Researcher: The target is a DUF2007 domain-containing protein from Alphaproteobacteria.

Target sequence: MREILRTNDAVLISYAASLLEDAGIHHAVFDANMSVVEGSLGILPRRLMVEDEKATRAERLLAEAGIGQ

Starting nanobody, numbered sequentially along the chain: QVQLQESGGGLVQPGGSLRLSCAASGRISSKYLSSWFRQAPGKEREFVATANSKIDHTFYADSVQGRFTVSRDNAKNTVYLQMNSLKPEDTAVYYCAIYYLTGIYSTEYYWGQGTQVTVSS

Predicted starting complex, target first:
């Protein structure tokens, strides 16, 4: 698996995951530390992971949405 | 800095509809998410819906999927939340927020002041 997005914002991760889900791309979110809801200051970022074979397409989808630039 | 003002809240019966507006003024980047959140008394603020400024893609919380629709009017810098088939559990203060898509790290939204939605018989 390959990391295509790293952020401590739970909404951004969920939004990016929804883009991949709509495109039929399997994904996982790696969370080495628990981020809390609203008002939290995440210390460790979350990582959106995809299969290596899908990584280029996933990155393109995120870039078209303005994410990861 | 952007300033956000919500409007359109009110009292409605179960099954009814409301349309919320979020007017943005001030400086706005070209790449951002426009989001709606809500907070019921005694509960944590929860995500409702989001729209992207660059592409036609929306994302909804499971609890509102199929009942709520988020849309944007770029000419007016305004985001709408159309709420249909309202239920008592939708009662909350609704907030709009803008999240800029310009950095590797972002820990904050810019928030409006909120508008009350009450769904009651």
């Amino acid at each position: 698996m390959r990391e295509i997005l790293r952020t401590n914002d739970a909404v951004l991760i969920s939004y990016a995951a929804s883009l991949l889900e709509d495109a039929g791309i399997h994904h996982a979110v790696f969370d080495a530390n628990m981020s809390v809801v609203e008002g939290s200051l995440g210390i460790l970022p979350r990582r959106l992971m995809v299969e290596d074979e899908k990584a280029t397409r996933a990155e393109r989808l995120l870039a078209e949405a303005g994410i990861g630039q | 800095q952007v300033q956000l003002q919500e409007s359109g809240g009110g009292l409605v019966q179960p099954g009814g509809s409301l349309r919320l507006s979020c007017a943005a003024s001030g400086r706005i980047s070209s790449k951002y998410l426009s989001s709606w959140f809500r907070q019921a008394p005694g509960k944590e603020r929860e995500f409702v819906a989001t729209a992207n400024s660059k592409i036609d893609h929306t994302f909804y919380a499971d609890s509102v999927q199929g009942r709520f629709t988020v849309s944007r009017d770029n000419a007016k810098n305004t985001v709408y939340l159309q709420m249909n088939s309202l239920k008592p559990e939708d009662t909350a203060v609704y907030y709009c927020a803008i999240y800029y898509l310009t950095g590797i790290y972002s820990t904050e939204y810019y928030w409006g002041q909120g508008t009350q939605v009450t769904v009651s018989s």

Modeller: Every structure here, and every gain, loss or tie, is computed rather than measured.

Researcher: What happens with the binder replacements Ile55Asp in CDR2 and Ser106Ala in CDR3?

Modeller: Computed binding goes down sharply, and no reliable complex emerges. Ile55 originally rests against target Ala65, while Ser106 only grazes the target. A charge on that nonpolar contact is plausibly costly, though the two effects cannot be separated.

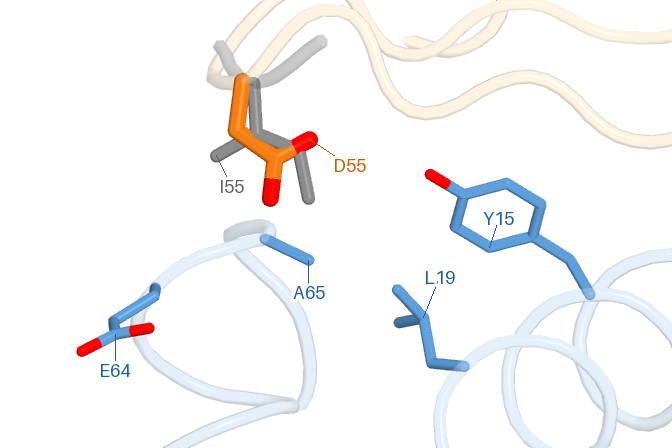
Ile55Asp is overlaid on the earlier pose near target Tyr15, Leu19 and Ala65, with the old side chain gray, the new one orange and target residues blue. The close-ups each come from a single predicted structure, whose polar contacts are dashed; the text goes by what most predictions agree on, which may be fewer bonds.

Researcher: And Phe59Leu in CDR2 with Ile104Val in CDR3?

Modeller: That is a large predicted gain, and the pair becomes the running best. Leu59 keeps phenylalanine's contacts with Ser14 and Tyr15 on the target helix but gives up Ser18. Val104 loses a marginal contact with the target strand. Binder Leu33, Thr50 and Ile55 gain packing on target Leu12, Val11 and Leu19, respectively, although two hydrogen bonds to Tyr15 disappear. Smaller side chains may let the nonpolar surfaces settle together.

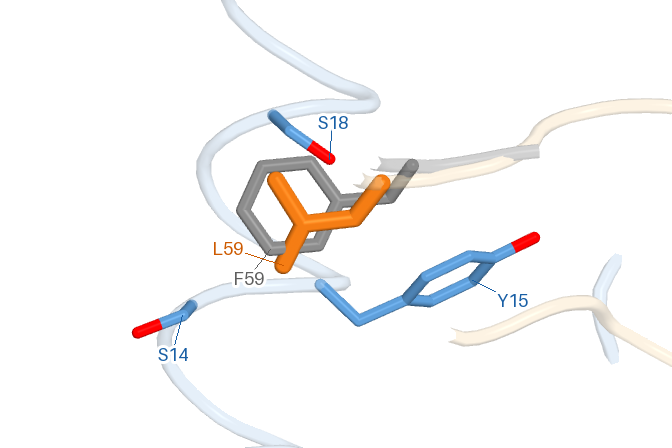
Phe59Leu is shown beside target Ser14, Tyr15 and Ser18.

Researcher: What about Tyr99Arg and Tyr105Gly, both in CDR3?

Modeller: The design ranks higher, so both carry forward. Tyr99 packs against Asp9 in a target loop, whereas arginine forms a salt bridge with it. Position 105 has no stable contact either way, but neighbouring Val104 now reaches target Leu5. Charge pairing or a more flexible loop could each contribute.

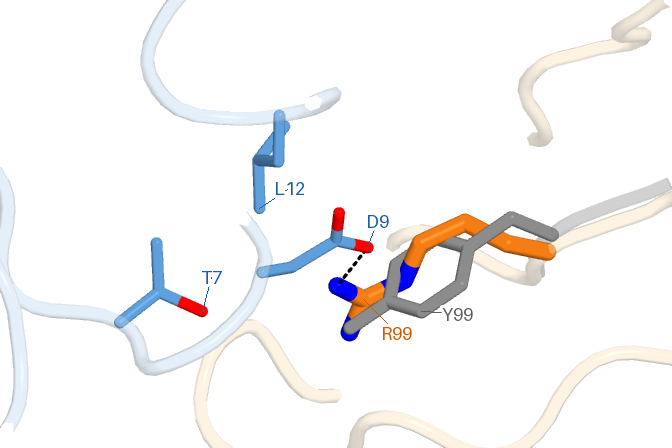
Tyr99Arg is shown with target Thr7, Asp9 and Leu12.

Researcher: How do His57Trp and Leu59Thr fare in CDR2?

Modeller: They are strongly disfavored by the calculation, which finds no dependable pose. In the running best, His57 lies along target Tyr15, Ser18, Leu19 and Asp22, hydrogen-bonding to Ser18 and, through backbone, to Tyr15. Tryptophan may be too bulky there, and threonine offers less nonpolar surface than leucine.

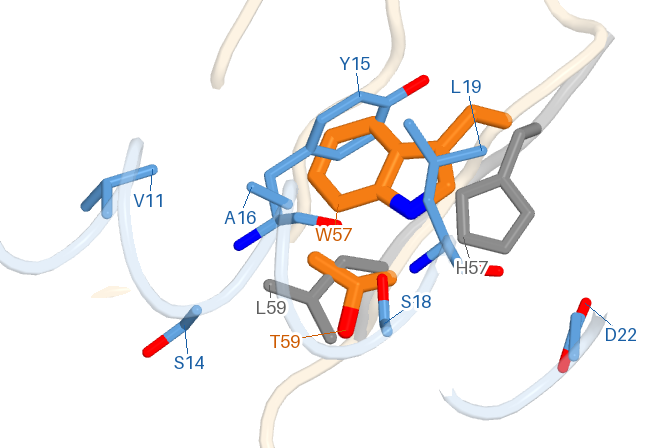
His57Trp and Leu59Thr are overlaid on the earlier pose by target Ser14, Tyr15, Ser18 and Asp22.

Researcher: Suppose the same loop takes Ile55Val and Thr58Ala.

Modeller: The predicted loss is large. Ile55 spans target Leu19 and Ala65, but valine, one carbon smaller, holds neither. Position 58 loses only a faint touch on Tyr15. Binder Asn52 also loses its hydrogen bond to the Ala65 backbone, and Lys54 leaves Gly66, suggesting that this edge of CDR2 loosens.

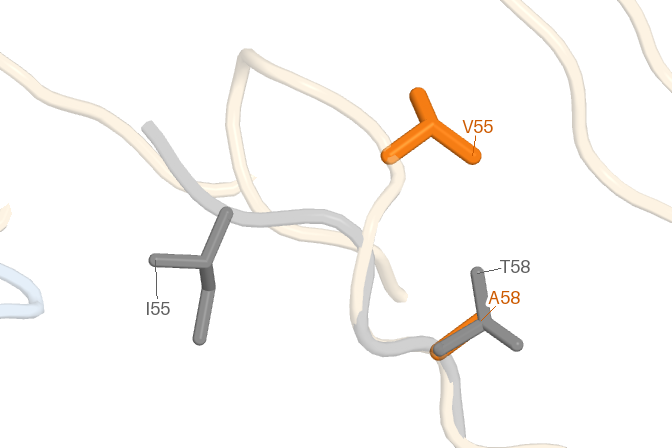
Ile55Val and Thr58Ala are shown with the old binder overlaid on the new pose and no target residue close enough to draw.

Researcher: What does His57Leu do alongside Arg99Gly?

Modeller: That variant ranks far lower. Leucine retains target Tyr15 and Leu19 but loses the polar Ser18 and Asp22, having no side-chain hydrogen bonding to offer. Glycine removes the salt bridge to Asp9. CDR3 finds other hydrogen bonds, from Gly105 to target Thr7 and Thr107 to Asp9, while Val104 loses its hold on the strand.

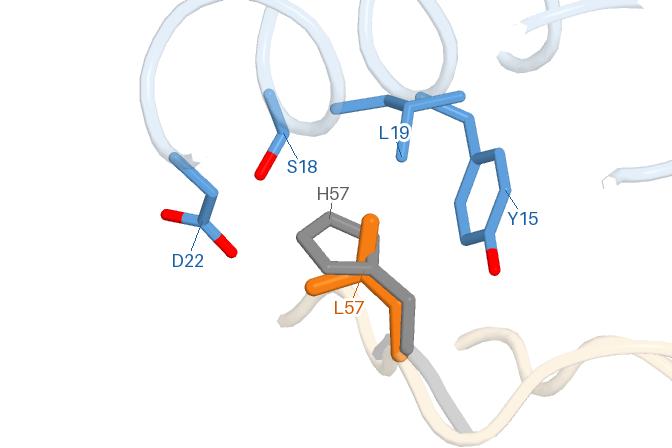
His57Leu is shown against target Tyr15, Ser18, Leu19 and Asp22.

Researcher: And Lys54Val with Leu59Thr, both in CDR2?

Modeller: Computed binding goes down. Lys54 touches target Ala65 and Gly66, where a helix ends, and valine keeps only Ala65. Thr59 keeps Tyr15 but loses Ser14. Binder Ile55, His57 and Leu101 also shed contacts, so thinner packing overall may be responsible.

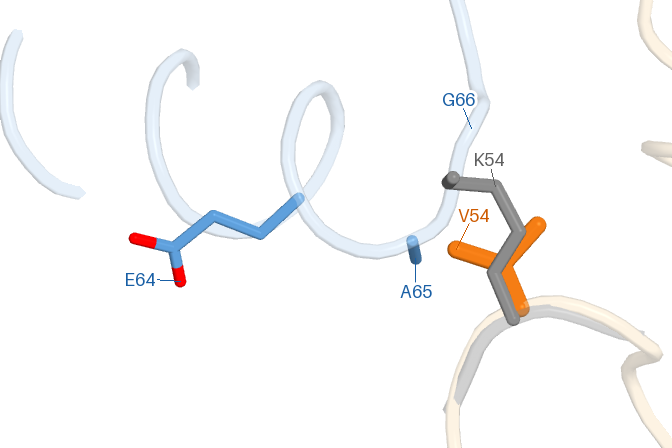
Lys54Val is shown near target Glu64, Ala65 and Gly66.

Researcher: What comes of Arg99Asp and Tyr109Arg in CDR3?

Modeller: A large predicted loss, with no trustworthy placement of the binder. Both original residues engage target Asp9, Arg99 by a salt bridge and Tyr109 by packing and a hydrogen bond. Aspartate at 99 would probably repel Asp9, and arginine at 109 apparently cannot compensate.

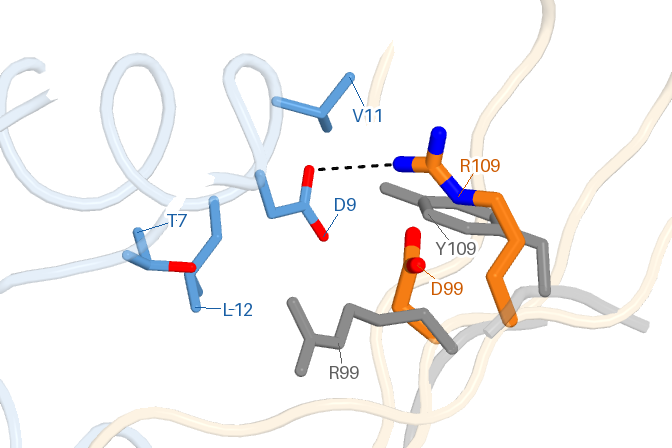
Arg99Asp and Tyr109Arg are shown with target Thr7, Asp9, Val11 and Leu12.

Researcher: How about Leu33Arg in CDR1 with His57Tyr?

Modeller: The calculation strongly disfavors them and settles on no convincing complex. Leu33 and His57 both pack against target Tyr15. Arginine would bring a charge to that ring, while tyrosine may overfill histidine's place along the helix. Either could be disruptive.

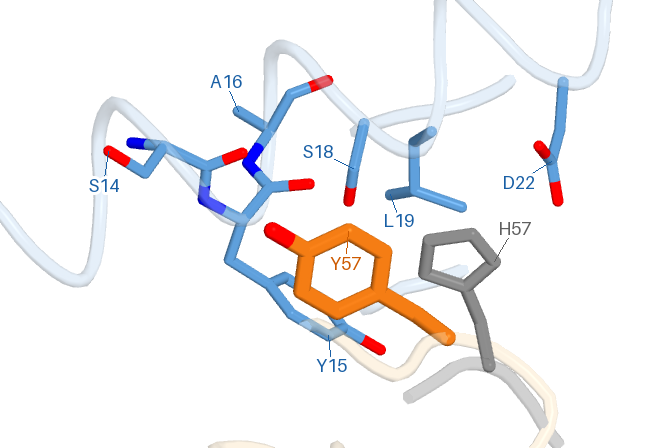
His57Tyr is overlaid on the earlier pose beside target Tyr15, Ser18, Leu19 and Asp22.

Researcher: What about Thr50Leu in CDR2 and Tyr109His in CDR3?

Modeller: Computed binding falls a long way. Leu50 still packs on target Tyr15, and His109 keeps the hydrogen bond to Asp9, though not the packing. Elsewhere, framework Phe47 loses target Val11 and Ile55 loses Leu19, while other contacts appear. Leucine's bulk may shift the fit, but these exchanges do not clearly explain so large a drop.

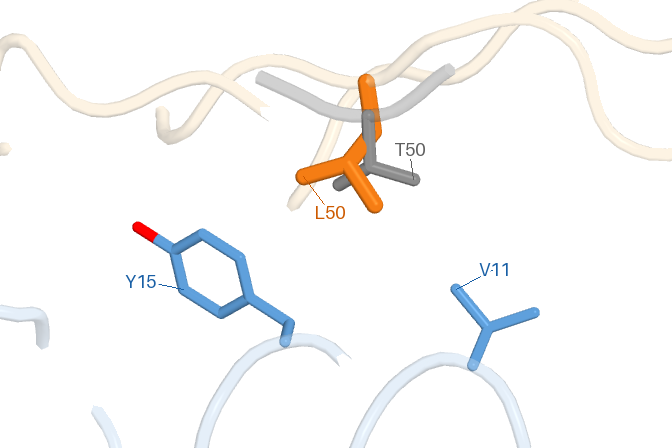
Thr50Leu is shown next to target Val11 and Tyr15.

Researcher: And if the binder takes His57Ser and Leu59Glu?

Modeller: It ranks far lower, and its pose becomes uncertain. Serine is probably too short to cover histidine's stretch of the target helix, and glutamate puts a charge where leucine packs against Ser14 and Tyr15.

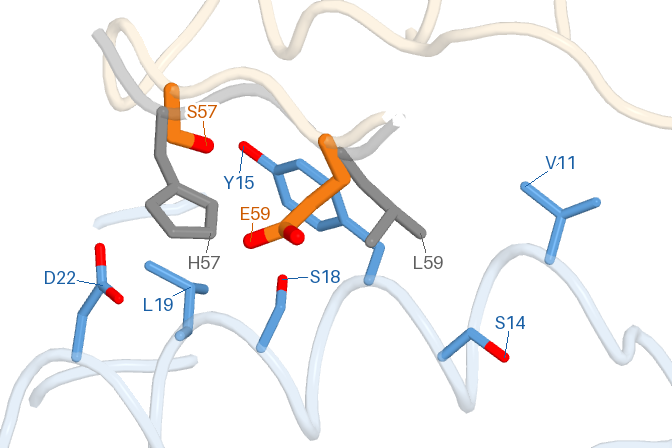
His57Ser and Leu59Glu are overlaid on the earlier pose near target Ser14, Tyr15, Ser18 and Asp22.

Researcher: What happens when Arg99Gly is paired with Val104Ile?

Modeller: Computed binding is about level, and the running best stays. The Asp9 salt bridge goes. Val104 packs on target Leu5, Leu12 and Gly68 and forms a backbone hydrogen bond to Thr7, whereas isoleucine merely brushes Arg6 and Gly68. The hydrogen bonds from binder Gly105 and Thr107 reappear and may compensate. The salt bridge thus looks dispensable, which suggests that His57Leu drives the earlier loss involving Arg99Gly.

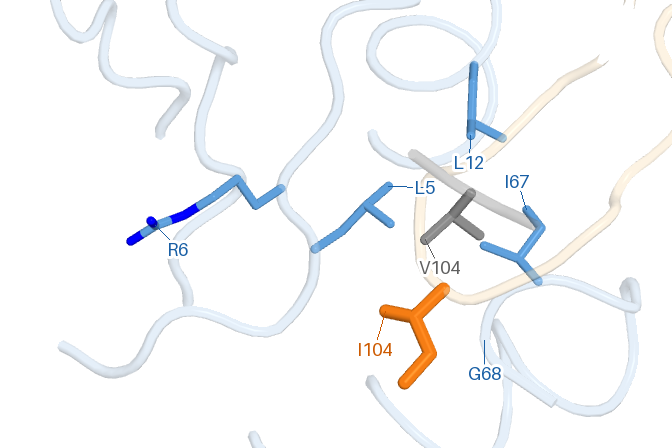
Val104Ile is shown among target Leu5, Arg6, Leu12 and Gly68.

Researcher: How does the binder respond to Ile55Leu and Leu101Gly?

Modeller: The predicted loss is steep, and the pose moves. Leu55 holds neither of isoleucine's target partners, Leu19 and Ala65. In CDR3, Leu101 packs against target Gly66 and Ile67, but glycine only skims Gly66. Binder Asn52 rearranges and loses its bond to the Ala65 backbone. Losing two nearby nonpolar supports plausibly lets the binder slide.

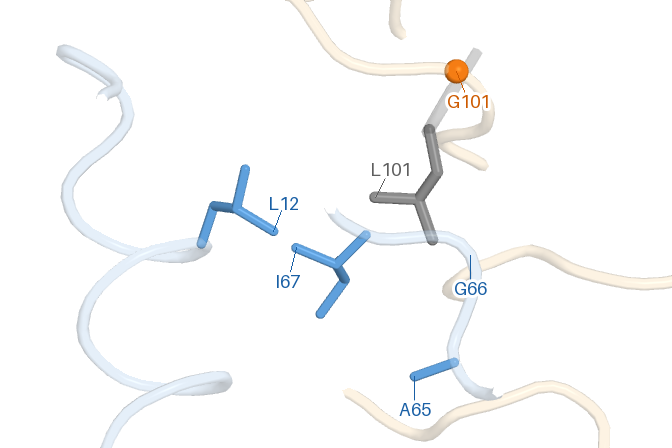
Leu101Gly is shown near target Leu12, Ala65, Gly66 and Ile67.

Researcher: What about Thr102Arg and Thr107Ser in CDR3?

Modeller: The ranking is essentially unchanged, and neither is kept. Position 102 has no lasting target contact with either side chain. Serine turns threonine's packing on target Asn8 into a light touch on Asn8 and Asp9, suggesting that the lost methyl group matters little.

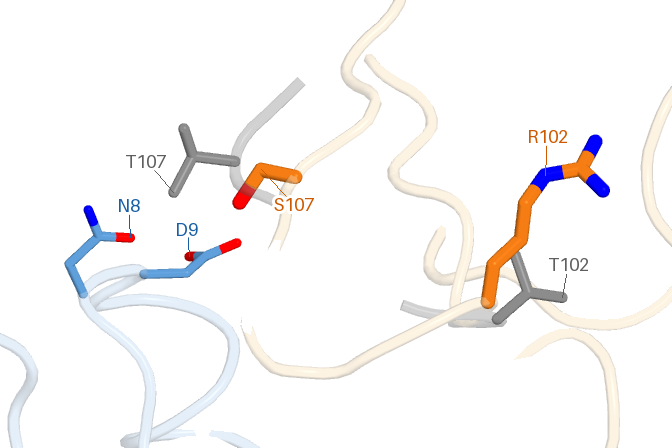
Thr107Ser and Thr102Arg are shown with target Asn8 and Asp9.

Researcher: And Asn52Asp in CDR2 with Thr107Tyr?

Modeller: These are heavily disfavored by the calculation. Asn52 hydrogen-bonds to target Tyr15 and the Ala65 backbone, while aspartate keeps only the packing on Tyr15. Unlike asparagine, its side chain cannot donate a hydrogen bond to a backbone carbonyl. Tyr107 loses target Asn8 and Val104 leaves the strand, so both loops may contribute.

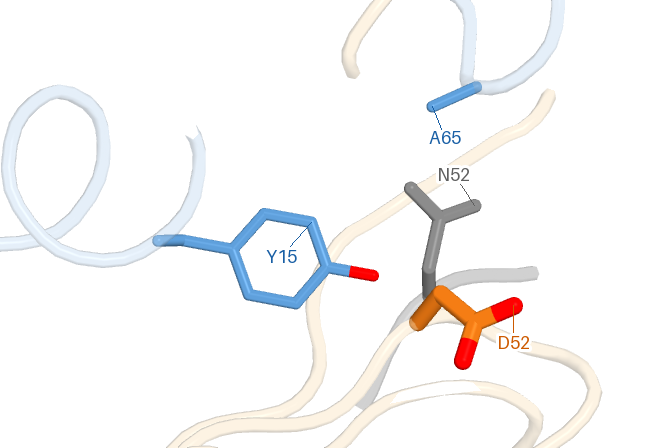
Asn52Asp is shown with target Tyr15 and Ala65.

Researcher: What do Thr50Val and Asn52Ile do in CDR2?

Modeller: Computed binding drops greatly, with no credible pose. Both original residues pack on target Tyr15, and both replacements remove polar groups. Valine preserves threonine's shape, but isoleucine cannot make asparagine's side-chain hydrogen bonds, which makes it the likelier cause, though unproven.

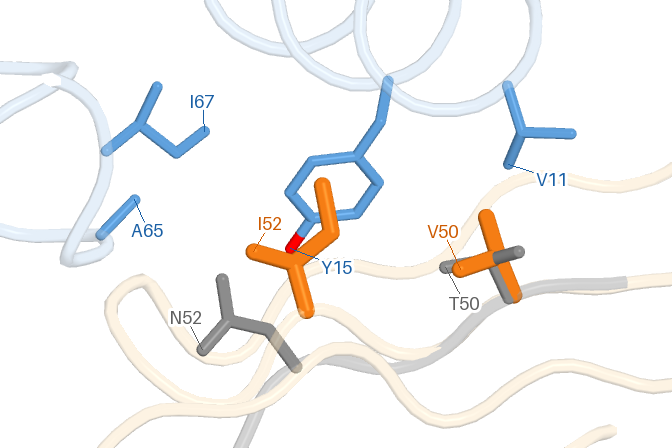
Asn52Ile and Thr50Val are overlaid on the earlier pose near target Val11, Tyr15 and Ala65.

Researcher: How do Lys54Ile in CDR2 and Gly103Ser in CDR3 fare?

Modeller: They give a predicted gain and become the running best. Ile54 keeps target Ala65 and loses Gly66, just as valine does, so that contact alone cannot explain the result. Ser103 makes no steady contact, like the glycine it replaces. However, Leu101 gains a backbone-to-backbone hydrogen bond with target Gly68, and Thr102 packs on Gln69, although Ile55 loses Leu19. Serine may help shape CDR3, but its effect is not isolated.

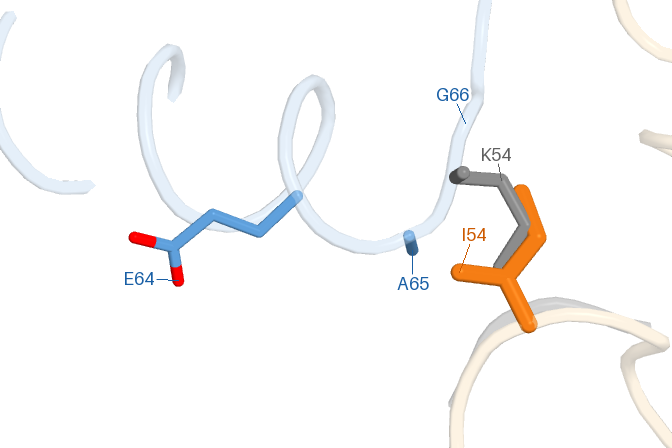
Lys54Ile is shown beside target Glu64, Ala65 and Gly66.

Researcher: Which design is best overall?

Modeller: The one combining Lys54Ile, Phe59Leu, Tyr99Arg, Gly103Ser, Ile104Val and Tyr105Gly. It ranks far higher than the start, with a confidently predicted interface.

Its sequence is: QVQLQESGGGLVQPGGSLRLSCAASGRISSKYLSSWFRQAPGKEREFVATANSIIDHTLYADSVQGRFTVSRDNAKNTVYLQMNSLKPEDTAVYYCAIRYLTSVGSTEYYWGQGTQVTVSS

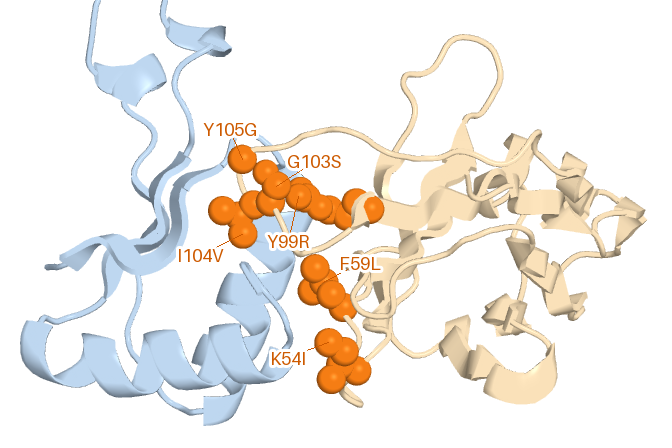
The whole final complex shows the target in pale blue, the binder in pale orange and side chains that differ from the start as orange spheres.

Researcher: What does this target want from a binder?

Modeller: The predictions favor close, moderately sized side chains around the target's Tyr15 helix. Binder Leu33, Thr50 and Leu59 pack on Tyr15, while framework Phe37 and Phe47 cover Val11. Position 57 appears to need histidine's combination of a compact ring and hydrogen bonding, reaching target Ser18 and Asp22. Position 52 suits an amide linking Tyr15 to the Ala65 backbone.

At the target's C-terminal end, they favor nonpolar packing from binder Ile54, Ile55 and Leu101, plus backbone pairing with Gly68. Val104 supplies a small nonpolar contact with target Leu5 and Leu12. Target Asp9 suits hydrogen-bond donors such as binder Tyr109 and Arg99, although the salt bridge appears replaceable.

Because replacements come in pairs, individual blame remains an inference. Still, the calculations disfavor designs that replace His57, Asn52 or Ile55, even conservatively, put charges on the nonpolar contacts, strip away Leu101's side chain, or face Asp9 with another acid.